# Reading a minibinder's interface with an MD-2-related protein

The starting design was a 65-residue minibinder that rested a strand and a helix against its target, an MD-2-related lipid-recognition domain-containing protein from Elopomorpha. All structures and binding outcomes here were predicted by a model, and none was measured in an assay.

Target sequence: MRALVLLLLGASLSLSVNGNGQRWPIHSLCNTSRMQVYYSSCDPIQDVGLSVSRCPVSMVGEMFVRGALLLRQSVDELYLSLDVSYNGNHVLHYDLPVCERHFPRVSSCGRKRGEMVSQEVRVNEDVAIPKGRIDVVAVFLNQNGYQIACFNVTAIKT

Starting design: GPEPKLQGRFTFFFPDGEVVEAPLAYPANDYALDDEISKLLRILEAHFVKGYTPEEIRELIEELN

Backbone model:
Amino acid sequence: MRALVLLLLGASLSLSVNGNGQRWPIHSLCNTSRMQVYYSSCDPIQDVGLSVSRCPVSMVGEMFVRGALLLRQSVDELYLSLDVSYNGNHVLHYDLPVCERHFPRVSSCGRKRGEMVSQEVRVNEDVAIPKGRIDVVAVFLNQNGYQIACFNVTAIKT
Amino acid sequence: GPEPKLQGRFTFFFPDGEVVEAPLAYPANDYALDDEISKLLRILEAHFVKGYTPEEIRELIEELN
């Protein structure tokens, strides 16, 4: 579900250990001579599926971001916390209420424990991505403060 | 965030220690996230690529709201 926010920021590979010492594989989203984007789940319980339709070198033209995961609790409410670092310096924190009881912003809102959810997001913005290393950590919490998903994403542009 | 809200909230950290915090409004009844994603991408480009100052970031967020 919330992989789309990570991918819109342009991510790259990071070798990391999540909070419970469990390591999920680092997955490549794209790998070209000018840009490398990788992700891994930082959730202690599950890996996550993310894909992009093309490498976001310049973000010119349409790009589709797809995410999928298994819900271990319902998402009657869902809150994203996003932290971005540029070349090792923390530069941005972003909070977004993705699911509100009266305003479900995505089709996955209201889904129940045990459901496999998937979300596709279309991105059509012509923005530049800076050279260097961008690290993104995205955490999704439900109405109970339960971690629904956690993503570490790294983008390297040369 | 602790409670559901109709808008996102940014906190930017600048190298000189300055912090900019601002809400980013989006349509309450819009089912798709496209407008929110577009605003986020433009703010990130302004910050990371165009080198906007804290005041310029605040002004941009106000214009997008």

The binder's first strand paired with a target strand, with backbone hydrogen bonds running from R9, T11 and F13 to the target's D95, H93 and V91. Along the binder's helix, L40, L41, L44 and F48 covered hydrophobic target residues including Y94, V127, L92 and Y86, while S38 and R42 made polar contacts with the target's E125. Each round below mutated the running best, beginning with this design.

## Round 1: E36Y and L41N

Together, E36Y and L41N were predicted to be deleterious. On the binder's helix, E36 had touched target L96, and L41 had lain against target E125 and V127. The model could not place the mutant with confidence. Putting polar asparagine beside a valine may have cost hydrophobic contact, but the bulky tyrosine could also have been responsible. The starting design stayed.

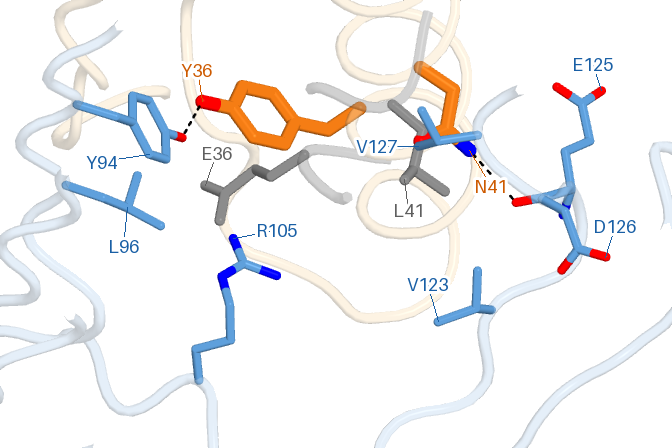
L41N and E36Y near target Y94, L96, E125 and V127, with old side chains in gray, new ones in orange and target residues in blue. Throughout, dashed lines are the polar contacts of just the one model drawn; the text counts only contacts that most of the models share.

## Round 2: Y26V

With Y26V, the modelled interface improved, and this variant became the running best. The tyrosine, on the binder's second strand, had touched target L96 and hydrogen-bonded to R105. Valine kept only L96, but the backbone of binder P27 now bonded to R105, and binder P4 and L6 reached target F103 and E100. A compact side chain well suited to strands may have let its neighbours settle closer.

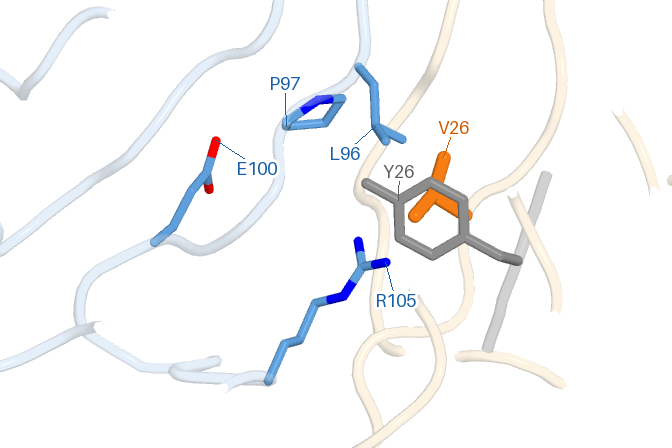
Y26V beside target L96, P97, E100 and R105.

## Round 3: S38V and L44F

The pair S38V and L44F was predicted to be neutral and was not kept. On the helix, valine touched target E125 just as serine had. Phenylalanine at 44 left target L92 for P130 and I134, which looked like an exchange of one hydrophobic patch for another.

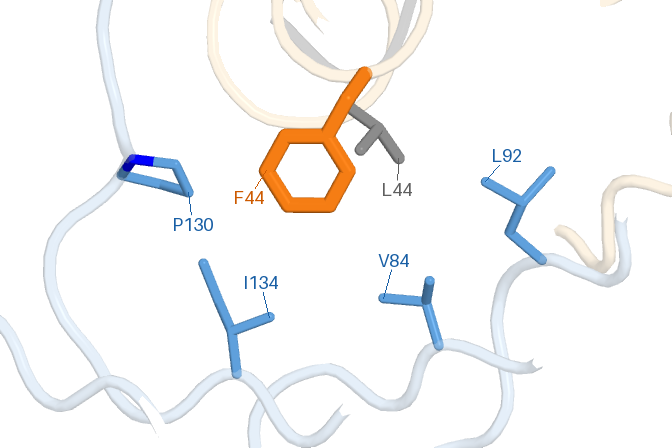
L44F among target V84, L92, P130 and I134.

## Round 4: L44K and E45I

Combining L44K with E45I made predicted binding far weaker, and both were discarded. Lysine touched target I134 in place of L92, bringing a charge into nonpolar surroundings. Isoleucine still met target V127 but lost the glutamate's hydrogen bond to the backbone of A128, and binder V49 also lost touch with A128. Either helix mutation could plausibly account for the drop.

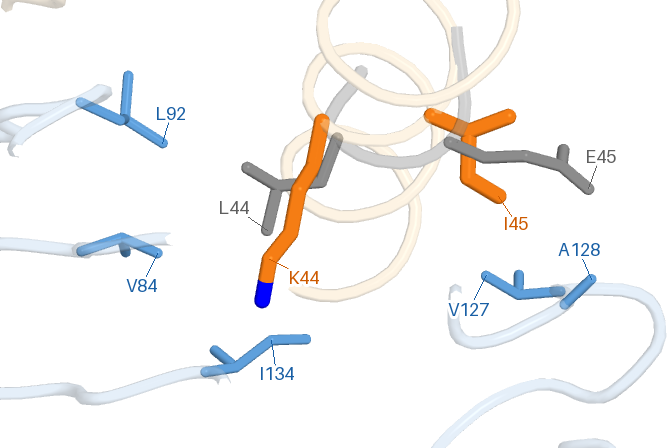
E45I and L44K with target V84, L92, V127, A128 and I134.

## Round 5: A28D

A28D left predicted binding about where it was. This binder loop position touched target F103 as either alanine or aspartate. Elsewhere, binder V26 gained contact with target R105 while P4 slipped off F103. The added charge brought no evident advantage, and alanine stayed.

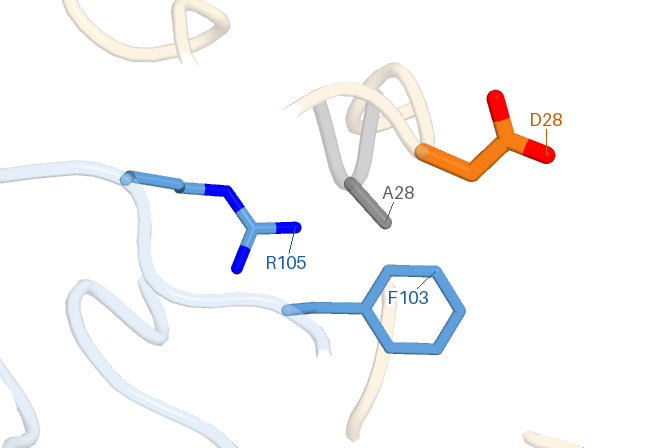
A28D next to target F103 and R105.

## Round 6: G8L and N29W

A design carrying G8L and N29W was far less likely to bind, by the model, and was set aside. Binder G8, in the first strand, had only grazed the target stretch from Y94 to P97, and loop residue N29 had just brushed target R105. No reliable pose emerged for the mutant. One or both sites may lack room for a large side chain, though neither was tested alone.

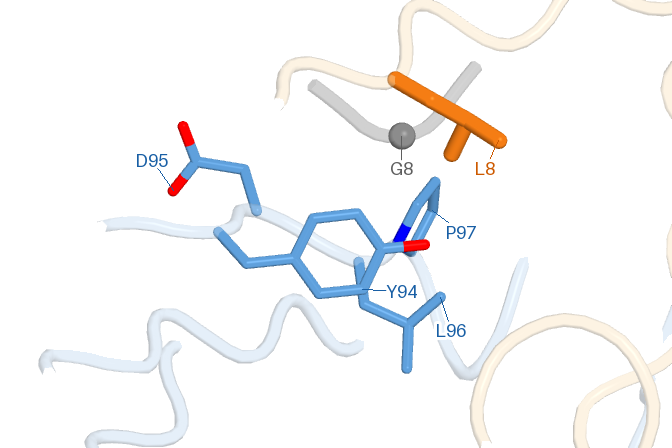
G8L alongside target Y94, D95, L96 and P97.

## Round 7: F10V and F48L

F10V and F48L together strengthened predicted binding, and both entered the running best. In the first strand, valine kept target Y94 but let go of L92. In the helix, leucine met the same target residues as phenylalanine: Y86, V91 and P130. Binder L24 also gained target Y94, while I37 lost V121. Smaller hydrophobic side chains may have fitted this surface better, but the credit cannot be divided between them.

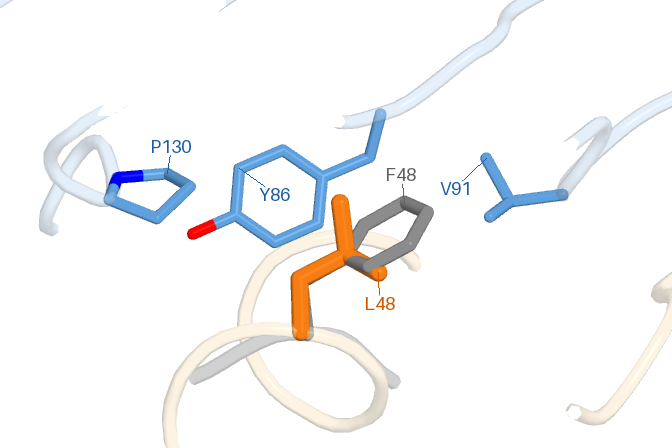
F48L facing target Y86, V91 and P130.

## Round 8: F13W and D34E

After F13W and D34E, the modelled interface was no better or worse, so neither was retained. Tryptophan covered the same target stretch, H90 to H93, and preserved the strand's backbone bond to V91. On the helix, glutamate maintained aspartate's salt bridge to target R122. Both swaps conserved the local chemistry, which probably explains the result.

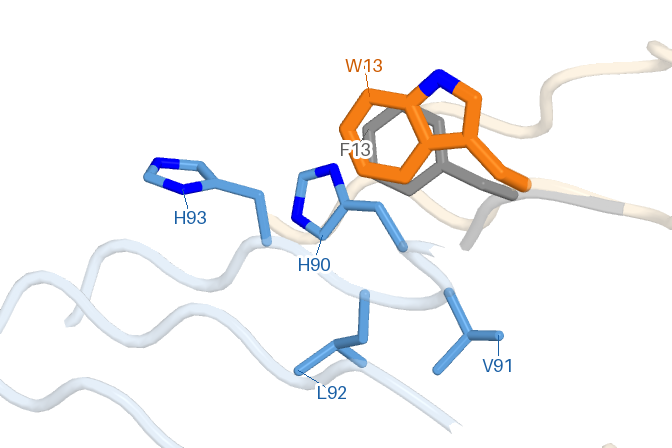
F13W along target H90, V91, L92 and H93.

## Round 9: L6V

Shortening a first-strand side chain with L6V was predicted to be neutral. Leucine had reached target E100 and R105, whereas valine made no lasting contact, and binder I37 regained target V121. The leucine's contacts therefore seemed dispensable here, although it stayed in the running best.

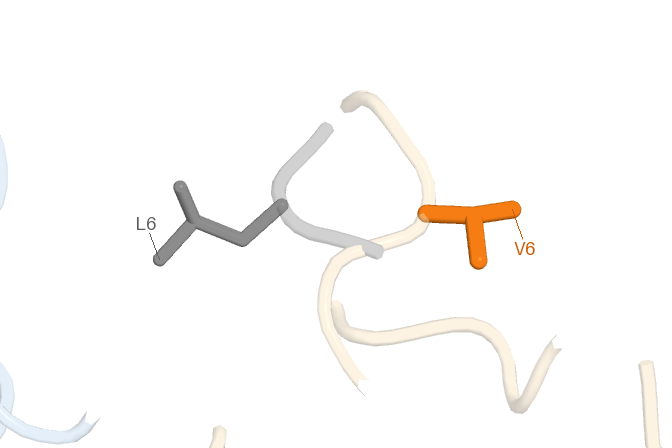
L6V, with the old binder laid onto the new pose and no target residue close enough to draw.

## Round 10: F12V

The model rated F12V beneficial, and it was carried forward. Phenylalanine in the first strand had leaned on target L92, while valine only skimmed V91 and L92. Nearby, however, binder V10 now reached L92. Removing the ring may have let the paired strands fit more comfortably, even as position 12 itself touched less.

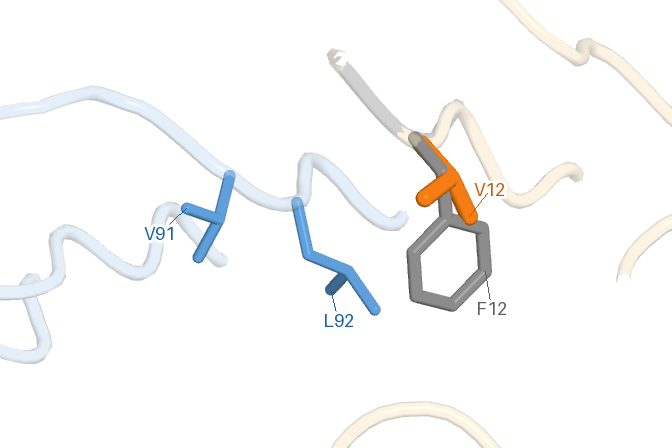
F12V near target V91 and L92.

## Round 11: L44P

L44P made little difference to predicted binding and was not adopted. Leucine had touched target V84 and L92, and proline kept only L92. Among other shifts, binder V12 took over from V10 against L92. Proline usually disrupts a helix, and the contacts do not explain why the model tolerated it.

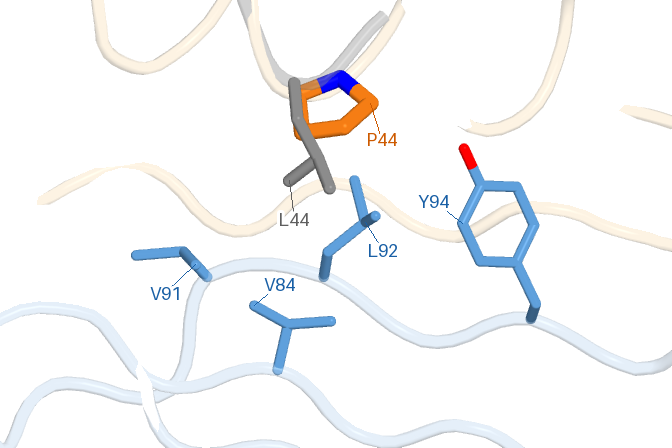
L44P with target V84, V91, L92 and Y94.

## Round 12: L48W

With L48W, the design was about as likely to bind, by the model. Tryptophan retained this helix position's contacts with target Y86, V91 and P130 and spread to V84 and I134. The patch apparently had room for a large ring, but covering more of it earned nothing, so leucine remained.

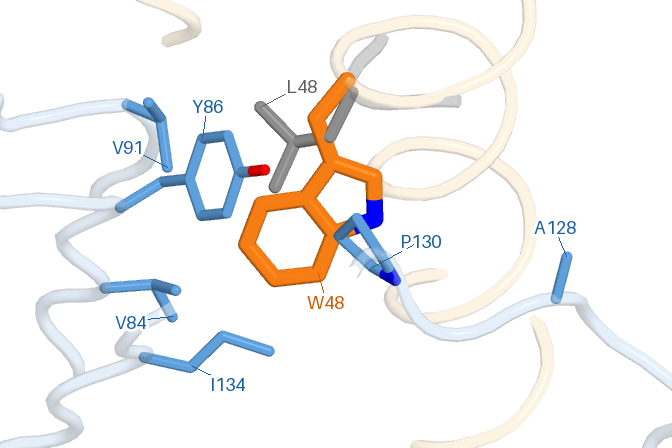
L48W among target V84, Y86, V91, P130 and I134.

## Round 13: R9M

R9M came out neutral in the prediction and was left behind. Both residues hydrogen-bonded to target D95 through the backbone, which likely explains why the side chain mattered little. Elsewhere, binder L40 gained target L92, and E36 lost a hydrogen bond to target Y94.

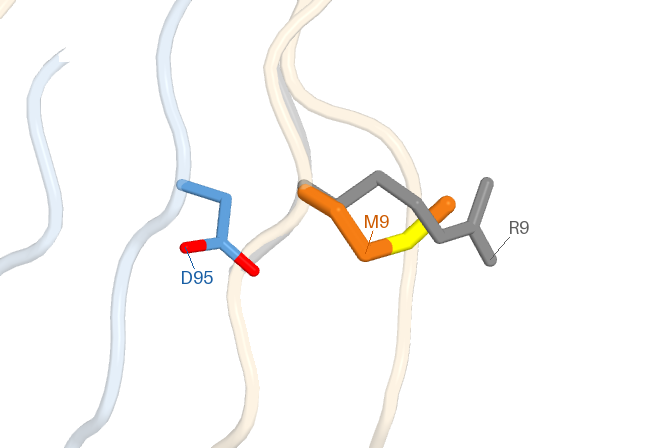
R9M opposite target D95.

## Round 14: P4T

Predicted binding held steady with P4T. The proline, in a loop near the binder's N-terminus, had rested on target F103, which threonine hardly reached. Binder D30 gained a hydrogen bond to the backbone of target V106, possibly offsetting that loss. The running best was unchanged.

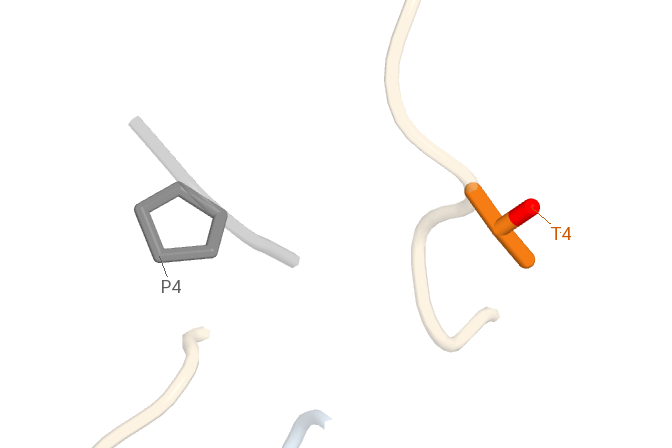
P4T, with the old binder overlaid on the new pose and no target residue near enough to show.

## Round 15: P4M

At the same position, P4M was also predicted to be neutral. Methionine preserved the contact with target F103, while binder L40 gained target L92 and E36 lost its hydrogen bond to Y94. Proline stayed, though this loop site seemed undemanding.

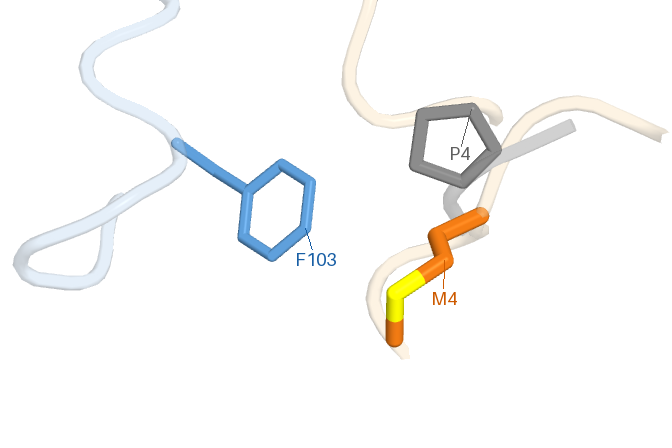
P4M beside target F103.

## Round 16: E36A

E36A improved the modelled interface and joined the running best. By now, this helix glutamate touched target Y94 and L96, hydrogen-bonded to Y94 and formed a salt bridge with R105. Alanine simply sat against Y94.

New hydrogen bonds linked the backbone of binder L24 to target Y94, and binder D30 to the backbone of target S107. Binder L6 moved from target P97 and R105 to V98, and P4 left F103. Holding a charge against a largely hydrophobic patch may have cost more than its polar bonds repaid.

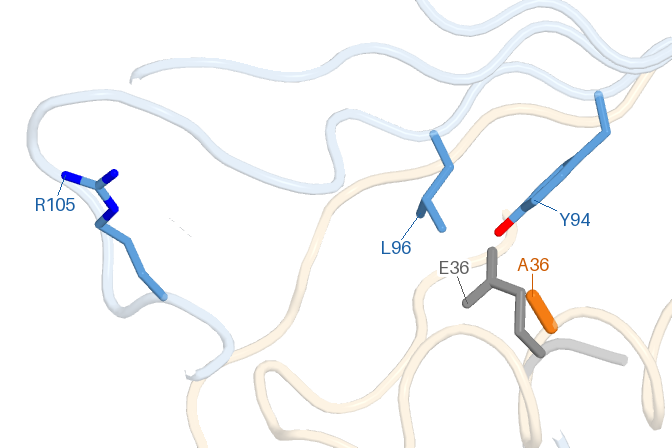
E36A near target Y94, L96 and R105.

## Round 17: L33I

L33I had no clear effect on predicted binding and was not kept. Leucine on the helix had touched target Q119, whereas isoleucine only brushed V98, V121 and F140. That suggested the Q119 contact contributed little.

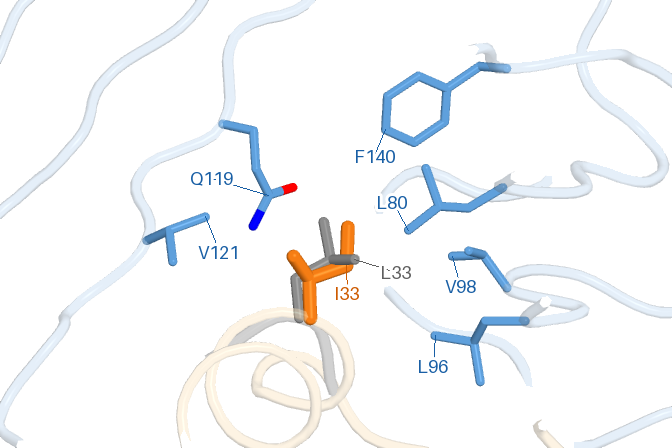
L33I with target V98, Q119, V121 and F140 among the surrounding residues.

## What this target wants from a binder

The best design overall came from round 16 and carried F10V, F12V, Y26V, E36A and F48L. Its predicted binding was far stronger than the starting design's, and its interface was modelled with confidence.

Final design: GPEPKLQGRVTVFFPDGEVVEAPLAVPANDYALDDAISKLLRILEAHLVKGYTPEEIRELIEELN

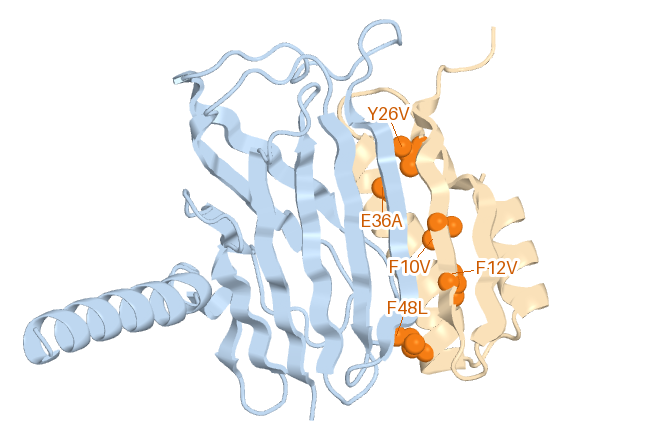
The final complex, with the target in pale blue, the binder in pale orange and side chains that differ from the start as orange spheres.

The predictions favor a binder strand whose positions 9, 11 and 13 pair through the backbone with target D95, H93 and V91, with an aromatic side chain at 13. Around target L92, Y94 and L96, they favor compact nonpolar residues: valine at binder positions 10, 12 and 26, and alanine at 36. The evidence is cleanest for 12, 26 and 36, each of which was changed alone.

On the helix, the modelled interface rests on hydrophobic residues at 37, 40, 41, 44, 48 and 49, with leucine sufficient at 48. Binder D30, D34, S38 and E45 add hydrogen bonds to target S107, R122, E125 and A128.

The predictions argue against large rings at binder positions 12 and 26. They also disfavor three combinations whose halves were never separated: tyrosine at 36 with asparagine at 41, lysine at 44 with isoleucine at 45, and added bulk at both 8 and 29.